# Side-chain changes in a minibinder for the UvrC GIY-YIG domain

The surface this minibinder covered on the GIY-YIG domain of UvrABC system protein C, from *Oenococcus oeni*, had two parts. A helical stretch mixed positive charges with hydrophobic side chains, and a neighboring strand offered phenylalanines, acidic residues and exposed backbone. The 76-residue binder lay across both with its second and third helices.

Target sequence: SQPGSYQMKDKNGKIIYVGKAKNLKNRVRSYFKAEHTGKTAELVANIHDFEFIVTNSDKEAFLLENTLIKRYRPYFNI

Starting binder sequence: SEIERAIQKLQNALDEFKAAPEEVTAEMFLDAVDIFVDALVLIQKKIGDQRLIKLTKKIFRQLLRIYRDAVKARNQ

Folding the sequences together gives this model.
């Protein structure tokens, strides 16, 4: 288990989505494993890079996610 | 070292993608994601070396680009 926050970036390096996971590996795999529709498909089509911050707990990951969403206001978190 | 082996695994995956880029499958890319996340976690927990983190991310960006291009080619 690798809890943490992840940030998806577009081709220009702009953060377009911020999320958190209890297991970072499983969460990242889910974006590429299955066919998606709607906004999720649009997000996946725009992903050109990932950033990760591994945390010591789910609580830390949650707080970090909230901080990053407030700071960056990523398009796909709206 | 454990870190050097993790980065080498990722580089090996990149070499395989480059050899036959249009044949890269979703399963091949998911395996590369596993290697990438394991490497990042290991580097961050053991030493936090920003140069190694940047290198690991650079290799992964290339893997992702090759996969995206392979998917586009199949959808056209």

All structures and binding effects described here were predicted by computer, not measured in a laboratory. Each design made one change to the parent, the best design up to that point, and was compared with it.

## D34F

D34F, in the binder's second helix, ranked worse. Aspartate had rested against target K25 and R29 and formed a salt bridge with R29. Phenylalanine cannot pair with a charge, a plausible cost, although the new complex was too uncertain to interpret.

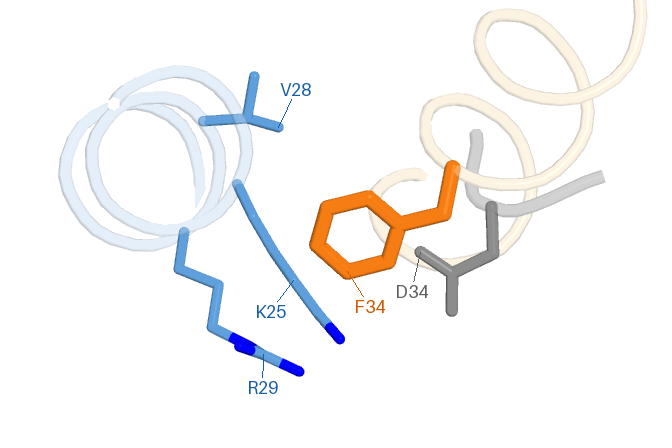
D34F beside target K25, V28 and R29, with the old side chain gray, the new one orange and target residues blue. Dashes in these pictures mark polar contacts in a single prediction; the description keeps to bonds found in a majority of the models.

## R68K

In the third helix, R68K was predicted to be tolerated, ranking about level with the parent. Arginine had touched target H48 and hydrogen-bonded to the A45 backbone. Lysine touched target I47 and bonded to the backbone of V44, A45 and I47, apparently filling a similar role. The parent kept arginine.

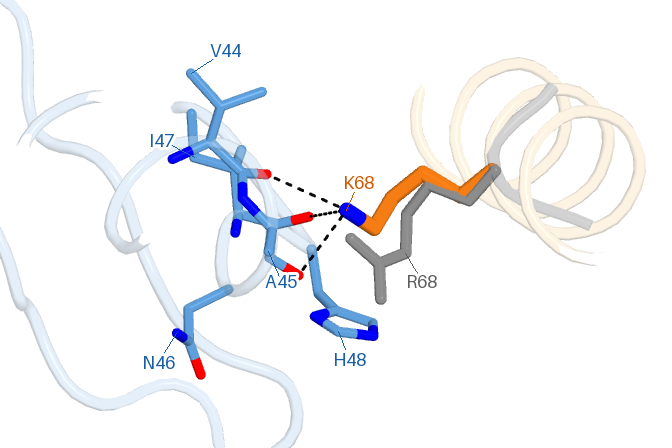
R68K with target residues V44 through H48.

## L30Y

L30Y was predicted to diminish binding sharply. This second-helix leucine had nestled against target R29 and F32, with a backbone hydrogen bond to R29. Tyrosine is larger and more polar and may have fitted poorly, but no reliable bound arrangement emerged to show it.

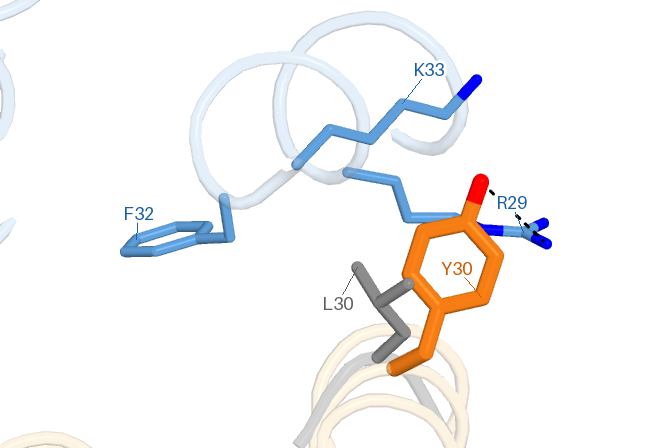
L30Y near target R29, F32 and K33.

## A20N

The loop change A20N left the ranking essentially unchanged and was not kept. Neither residue made steady contact with the target, which probably explains the indifference. Elsewhere, binder L64 lost contact with target I47 at no evident cost.

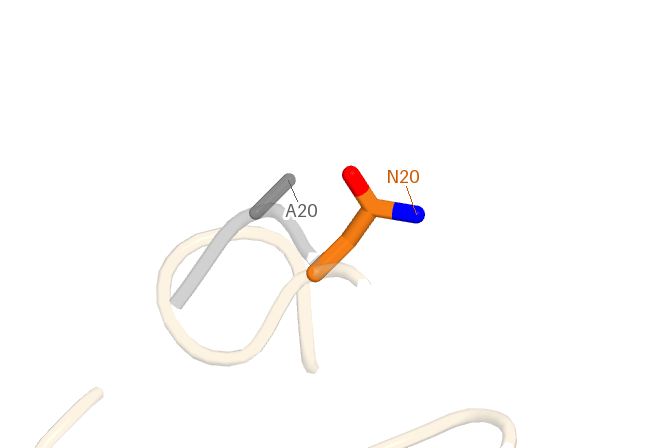
A20N, with no target residue close enough to draw.

## F29Y

The design carrying F29Y ranked far worse. The binder's second-helix phenylalanine had leaned on target F32, and tyrosine added only a hydroxyl. Burying that group without a partner can be expensive, though the variant could not be placed confidently enough to check this idea.

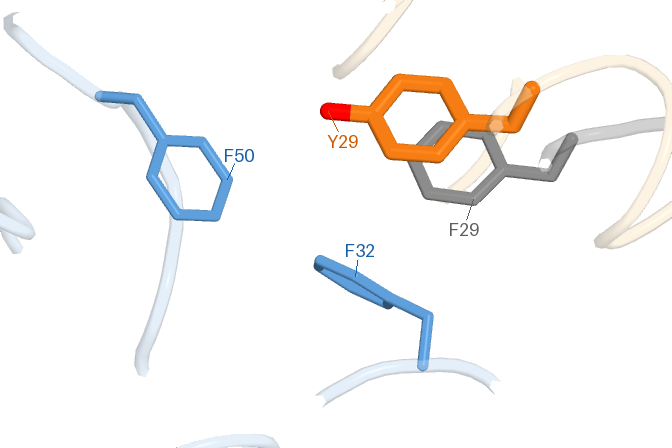
F29Y beside target F32 and F50.

## L30E

L30E was predicted to be damaging. Glutamate might seem a natural partner for target R29, but leucine had supplied a nonpolar surface to both R29 and F32. Losing it probably outweighed any attraction between charges. The new contacts remained uncertain.

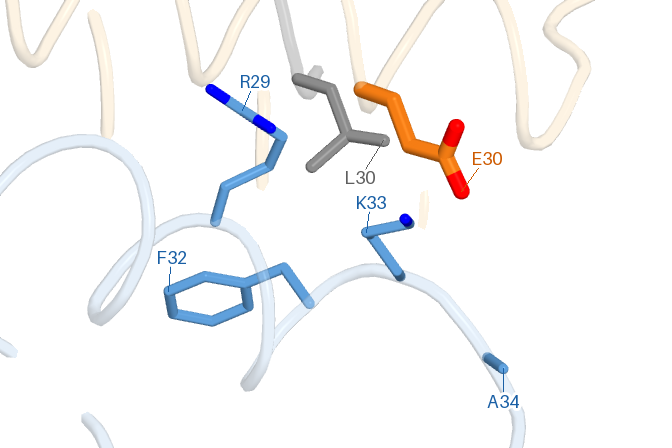
L30E with target R29, F32, K33 and A34.

## V33E

V33E, also in the second helix, ranked worse. Valine had made a hydrophobic contact with target V28, while the glutamate design had no dependable binding geometry. A carboxylate there would likely have to shed water with little compensation.

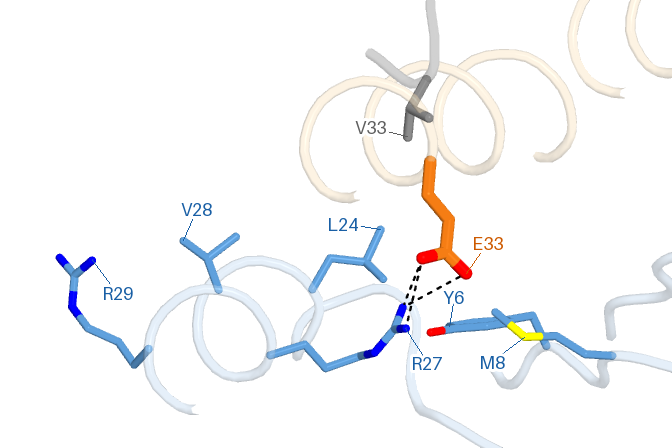
V33E among target residues including L24, V28 and R29.

## D34E

D34E was predicted to be severely damaging. It preserved the charge that had paired with target R29 but added a methylene, and the binder's placement became uncertain. Together with D34F, this suggested that the site beside target K25 and R29 needed aspartate's short reach, with charge alone being insufficient.

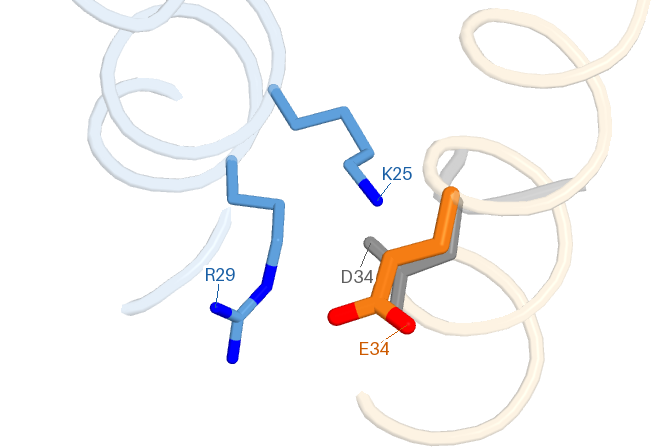
D34E next to target K25 and R29.

## Q44W

With Q44W, predicted binding diminished. The second-helix glutamine had hydrogen-bonded to the backbone of target F52. Tryptophan gave no trustworthy model of the complex, but its rigid ring probably could not approach the strand as a slim, flexible amide did.

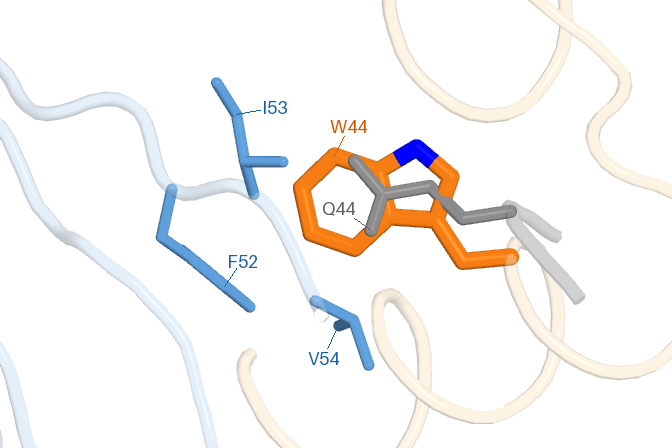
Q44W alongside target F52, I53 and V54.

## V41I

V41I ranked better and became the parent. Valine, in the second helix, had touched target Q2, whereas isoleucine reached the hydrophobic L24 and V54. Its extra carbon may have filled the space more fully. Other contacts shifted too: binder V37 gained target V28, for instance, while binder L30 lost its backbone hydrogen bond to R29.

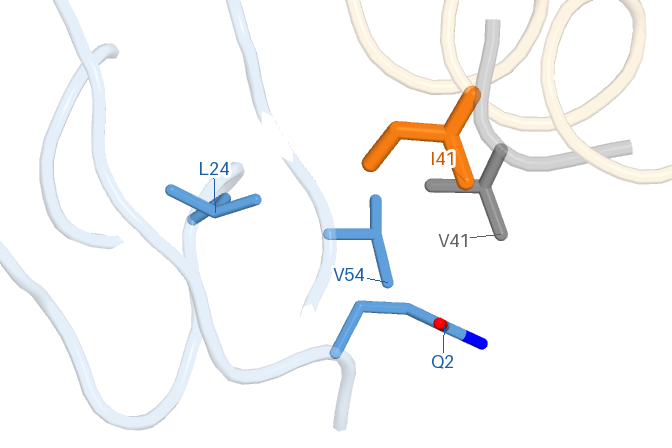
V41I with target Q2, L24 and V54.

## F60A

F60A ranked far below the new parent. The third-helix phenylalanine had pressed against target F50, and alanine made no lasting target contact. Removing the ring probably left a hydrophobic gap. Binder D38 also lost its packing against target K25.

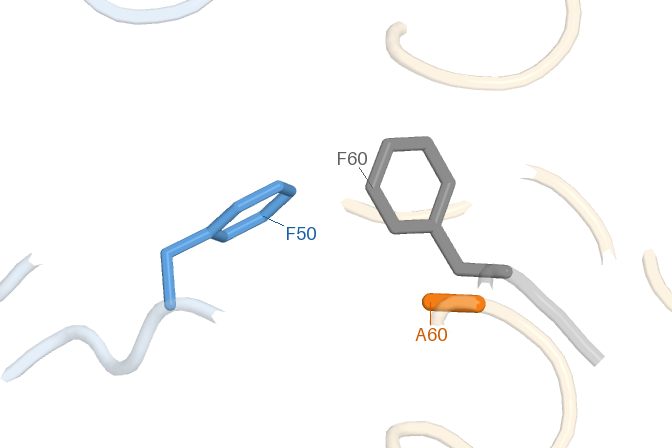
F60A opposite target F50.

## L30Q

L30Q was predicted to diminish binding greatly. In this parent, leucine touched target R29, F32 and K33. Glutamine added hydrogen bonds to R29 and to the backbone of R29 and F32, but stopped packing against F32. As with tyrosine and glutamate, a more polar residue seemed a poor substitute for leucine's hydrophobic fit.

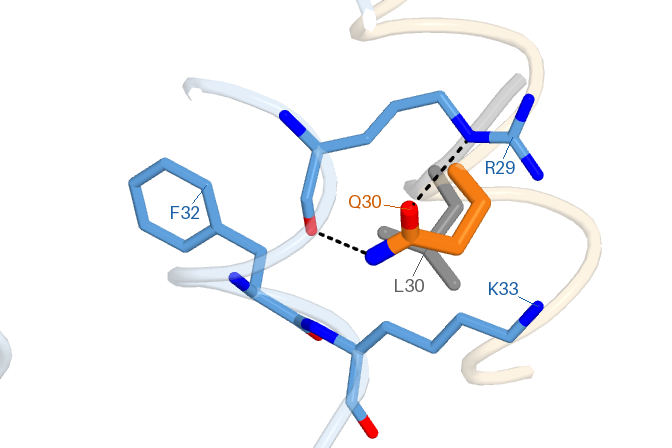
L30Q beside target R29, F32 and K33.

## R68Y

The R68Y design ranked worse. Both residues hydrogen-bonded to the backbone of target V44 and I47, and binder R65 even gained a bond to target H48, so the contacts did not explain the decline. The positive charge shared by arginine and lysine may have suited those backbone carbonyls better.

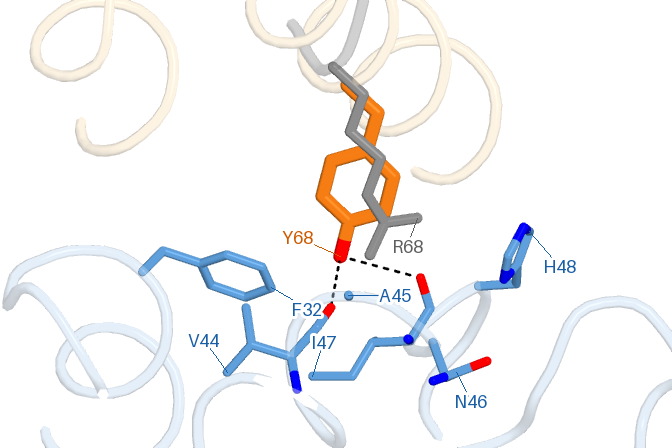
R68Y with target F32 and V44 through H48.

## R68E

Reversing the charge with R68E was predicted to be highly damaging. Glutamate cannot donate the hydrogen bonds that arginine made to the backbone of target V44 and I47, and no convincing complex was obtained. The series suggested a preference for a positive donor, then a neutral donor, with an acid last.

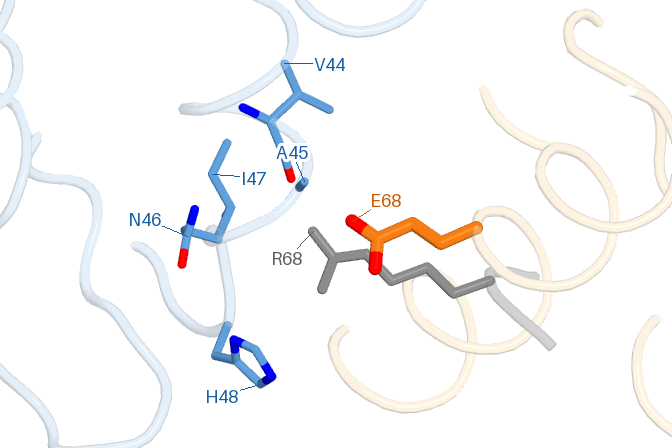
R68E near target V44 through H48.

## A26R

A26R was predicted to boost binding and was carried forward with V41I. Alanine, in the second helix, had made no steady target contact. Arginine reached the backbone of K33 in a target loop and formed a hydrogen bond, plausibly extending the interface. Binder F36 also gained contact with target F50, although binder K57 came near the like-charged target K9.

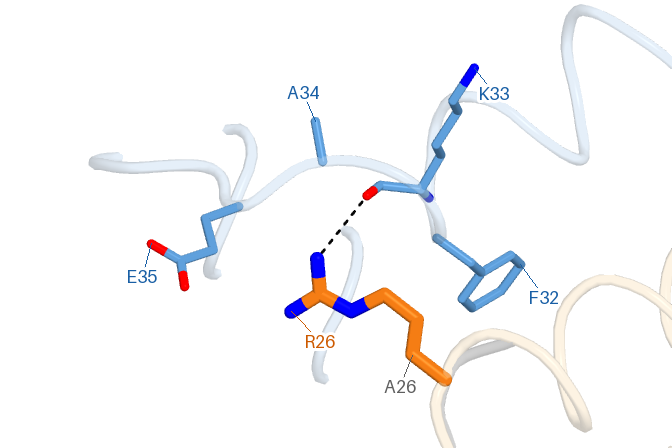
A26R beside target F32, K33, A34 and E35.

## L40N

L40N ranked far better and joined the parent. Leucine and asparagine both lay against target F52, so that contact did not explain the gain. Nearby, binder Q44 gained packing and a backbone hydrogen bond with target V54, and farther off, binder R26 touched target A34. The smaller residue may have let the second helix settle more favorably.

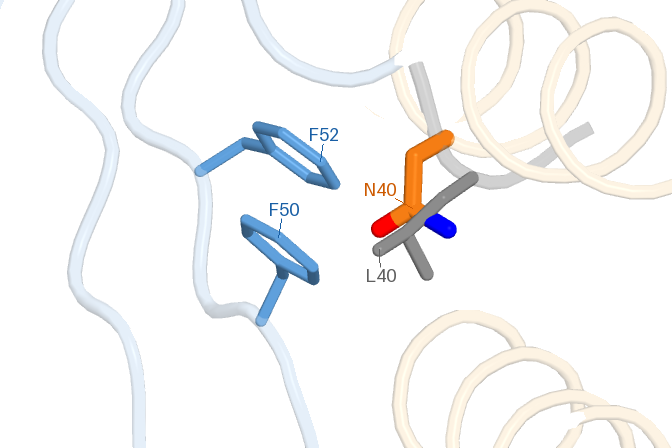
L40N with target F50 and F52.

## I41H

I41H was predicted to be very damaging. Histidine touched target Q2 and V54, just as isoleucine did in this parent, but binder K45 lost its hydrogen bond to Q2 and binder R26 lost contact with A34. Despite new contacts elsewhere, a flat, polar ring probably fitted less well than a branched hydrocarbon.

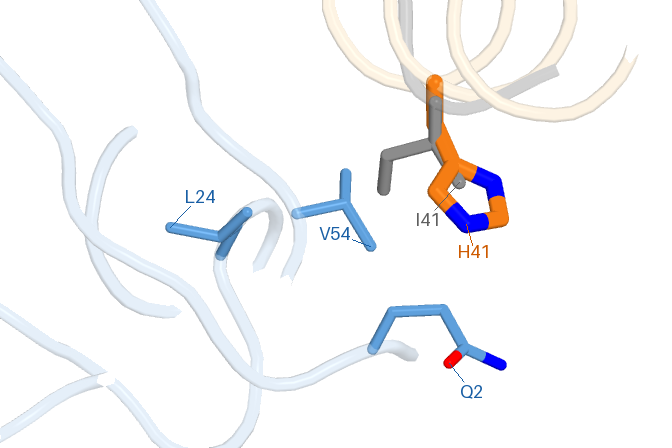
I41H near target Q2, L24 and V54.

## L64W

In the third helix, L64W ranked far worse. Leucine had touched target H48, and tryptophan added F32 and I47, including a backbone hydrogen bond to I47. However, binder V33 lost target V28, binder R26 lost A34, and binder R68 lost its bond to V44. The bulky ring may have won local contacts by unsettling the wider interface.

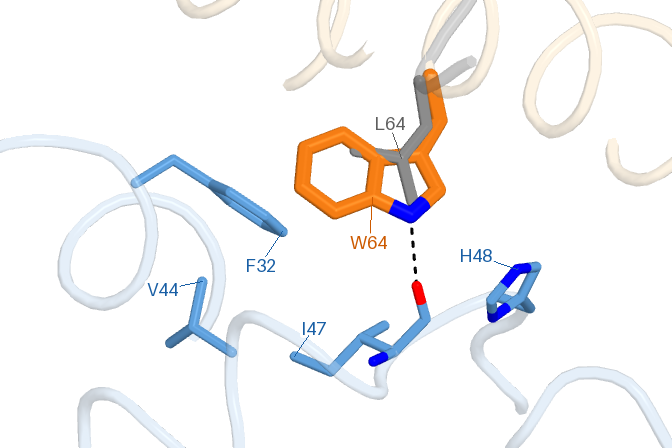
L64W among target F32, V44, I47 and H48.

## A26R, L40N and V41I together

The best design carried A26R, L40N and V41I. It ranked far better than the start, and its interface was predicted with confidence.

Final binder sequence: SEIERAIQKLQNALDEFKAAPEEVTREMFLDAVDIFVDANILIQKKIGDQRLIKLTKKIFRQLLRIYRDAVKARNQ

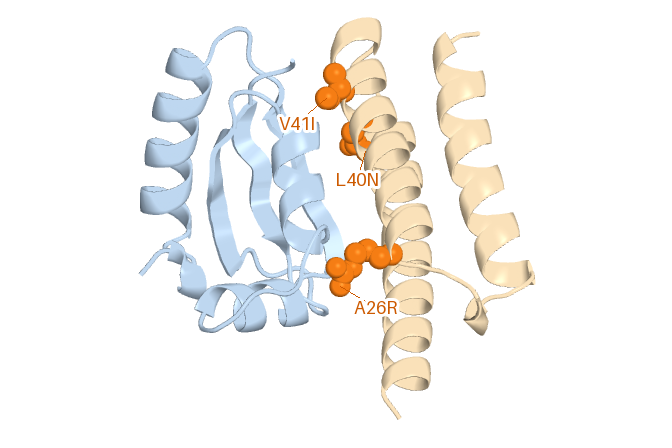
The final complex, with the target pale blue, the binder pale orange and the side chains of A26R, L40N and V41I as orange spheres.

## What this target wants from a binder

The predictions favored a closely fitted hydrophobic center: phenylalanines at binder positions 29 and 60 against target F32 and F50, leucine at 30 against R29 and F32, valine at 33 against V28, and isoleucine at 41 near V54. Position 40 was an exception, where asparagine did much better than leucine beside target F52.

Around that center, they favored polar groups with the right reach. Binder D34 paired with target R29, while glutamine at 44, arginine at 26 and arginine or lysine at 68 engaged the target's backbone. Salt bridges from binder D38, K57 and R61 to target K25, E51 and D49 were also modelled, though those positions were never varied.

The predictions argued against adding polarity at binder positions 29, 30, 33 or 41, removing the ring at 60, lengthening the acid at 34, losing the positive charge at 68, or placing tryptophan at 44 or 64. Preserving the overall fit appeared to matter more than adding contacts at any one residue.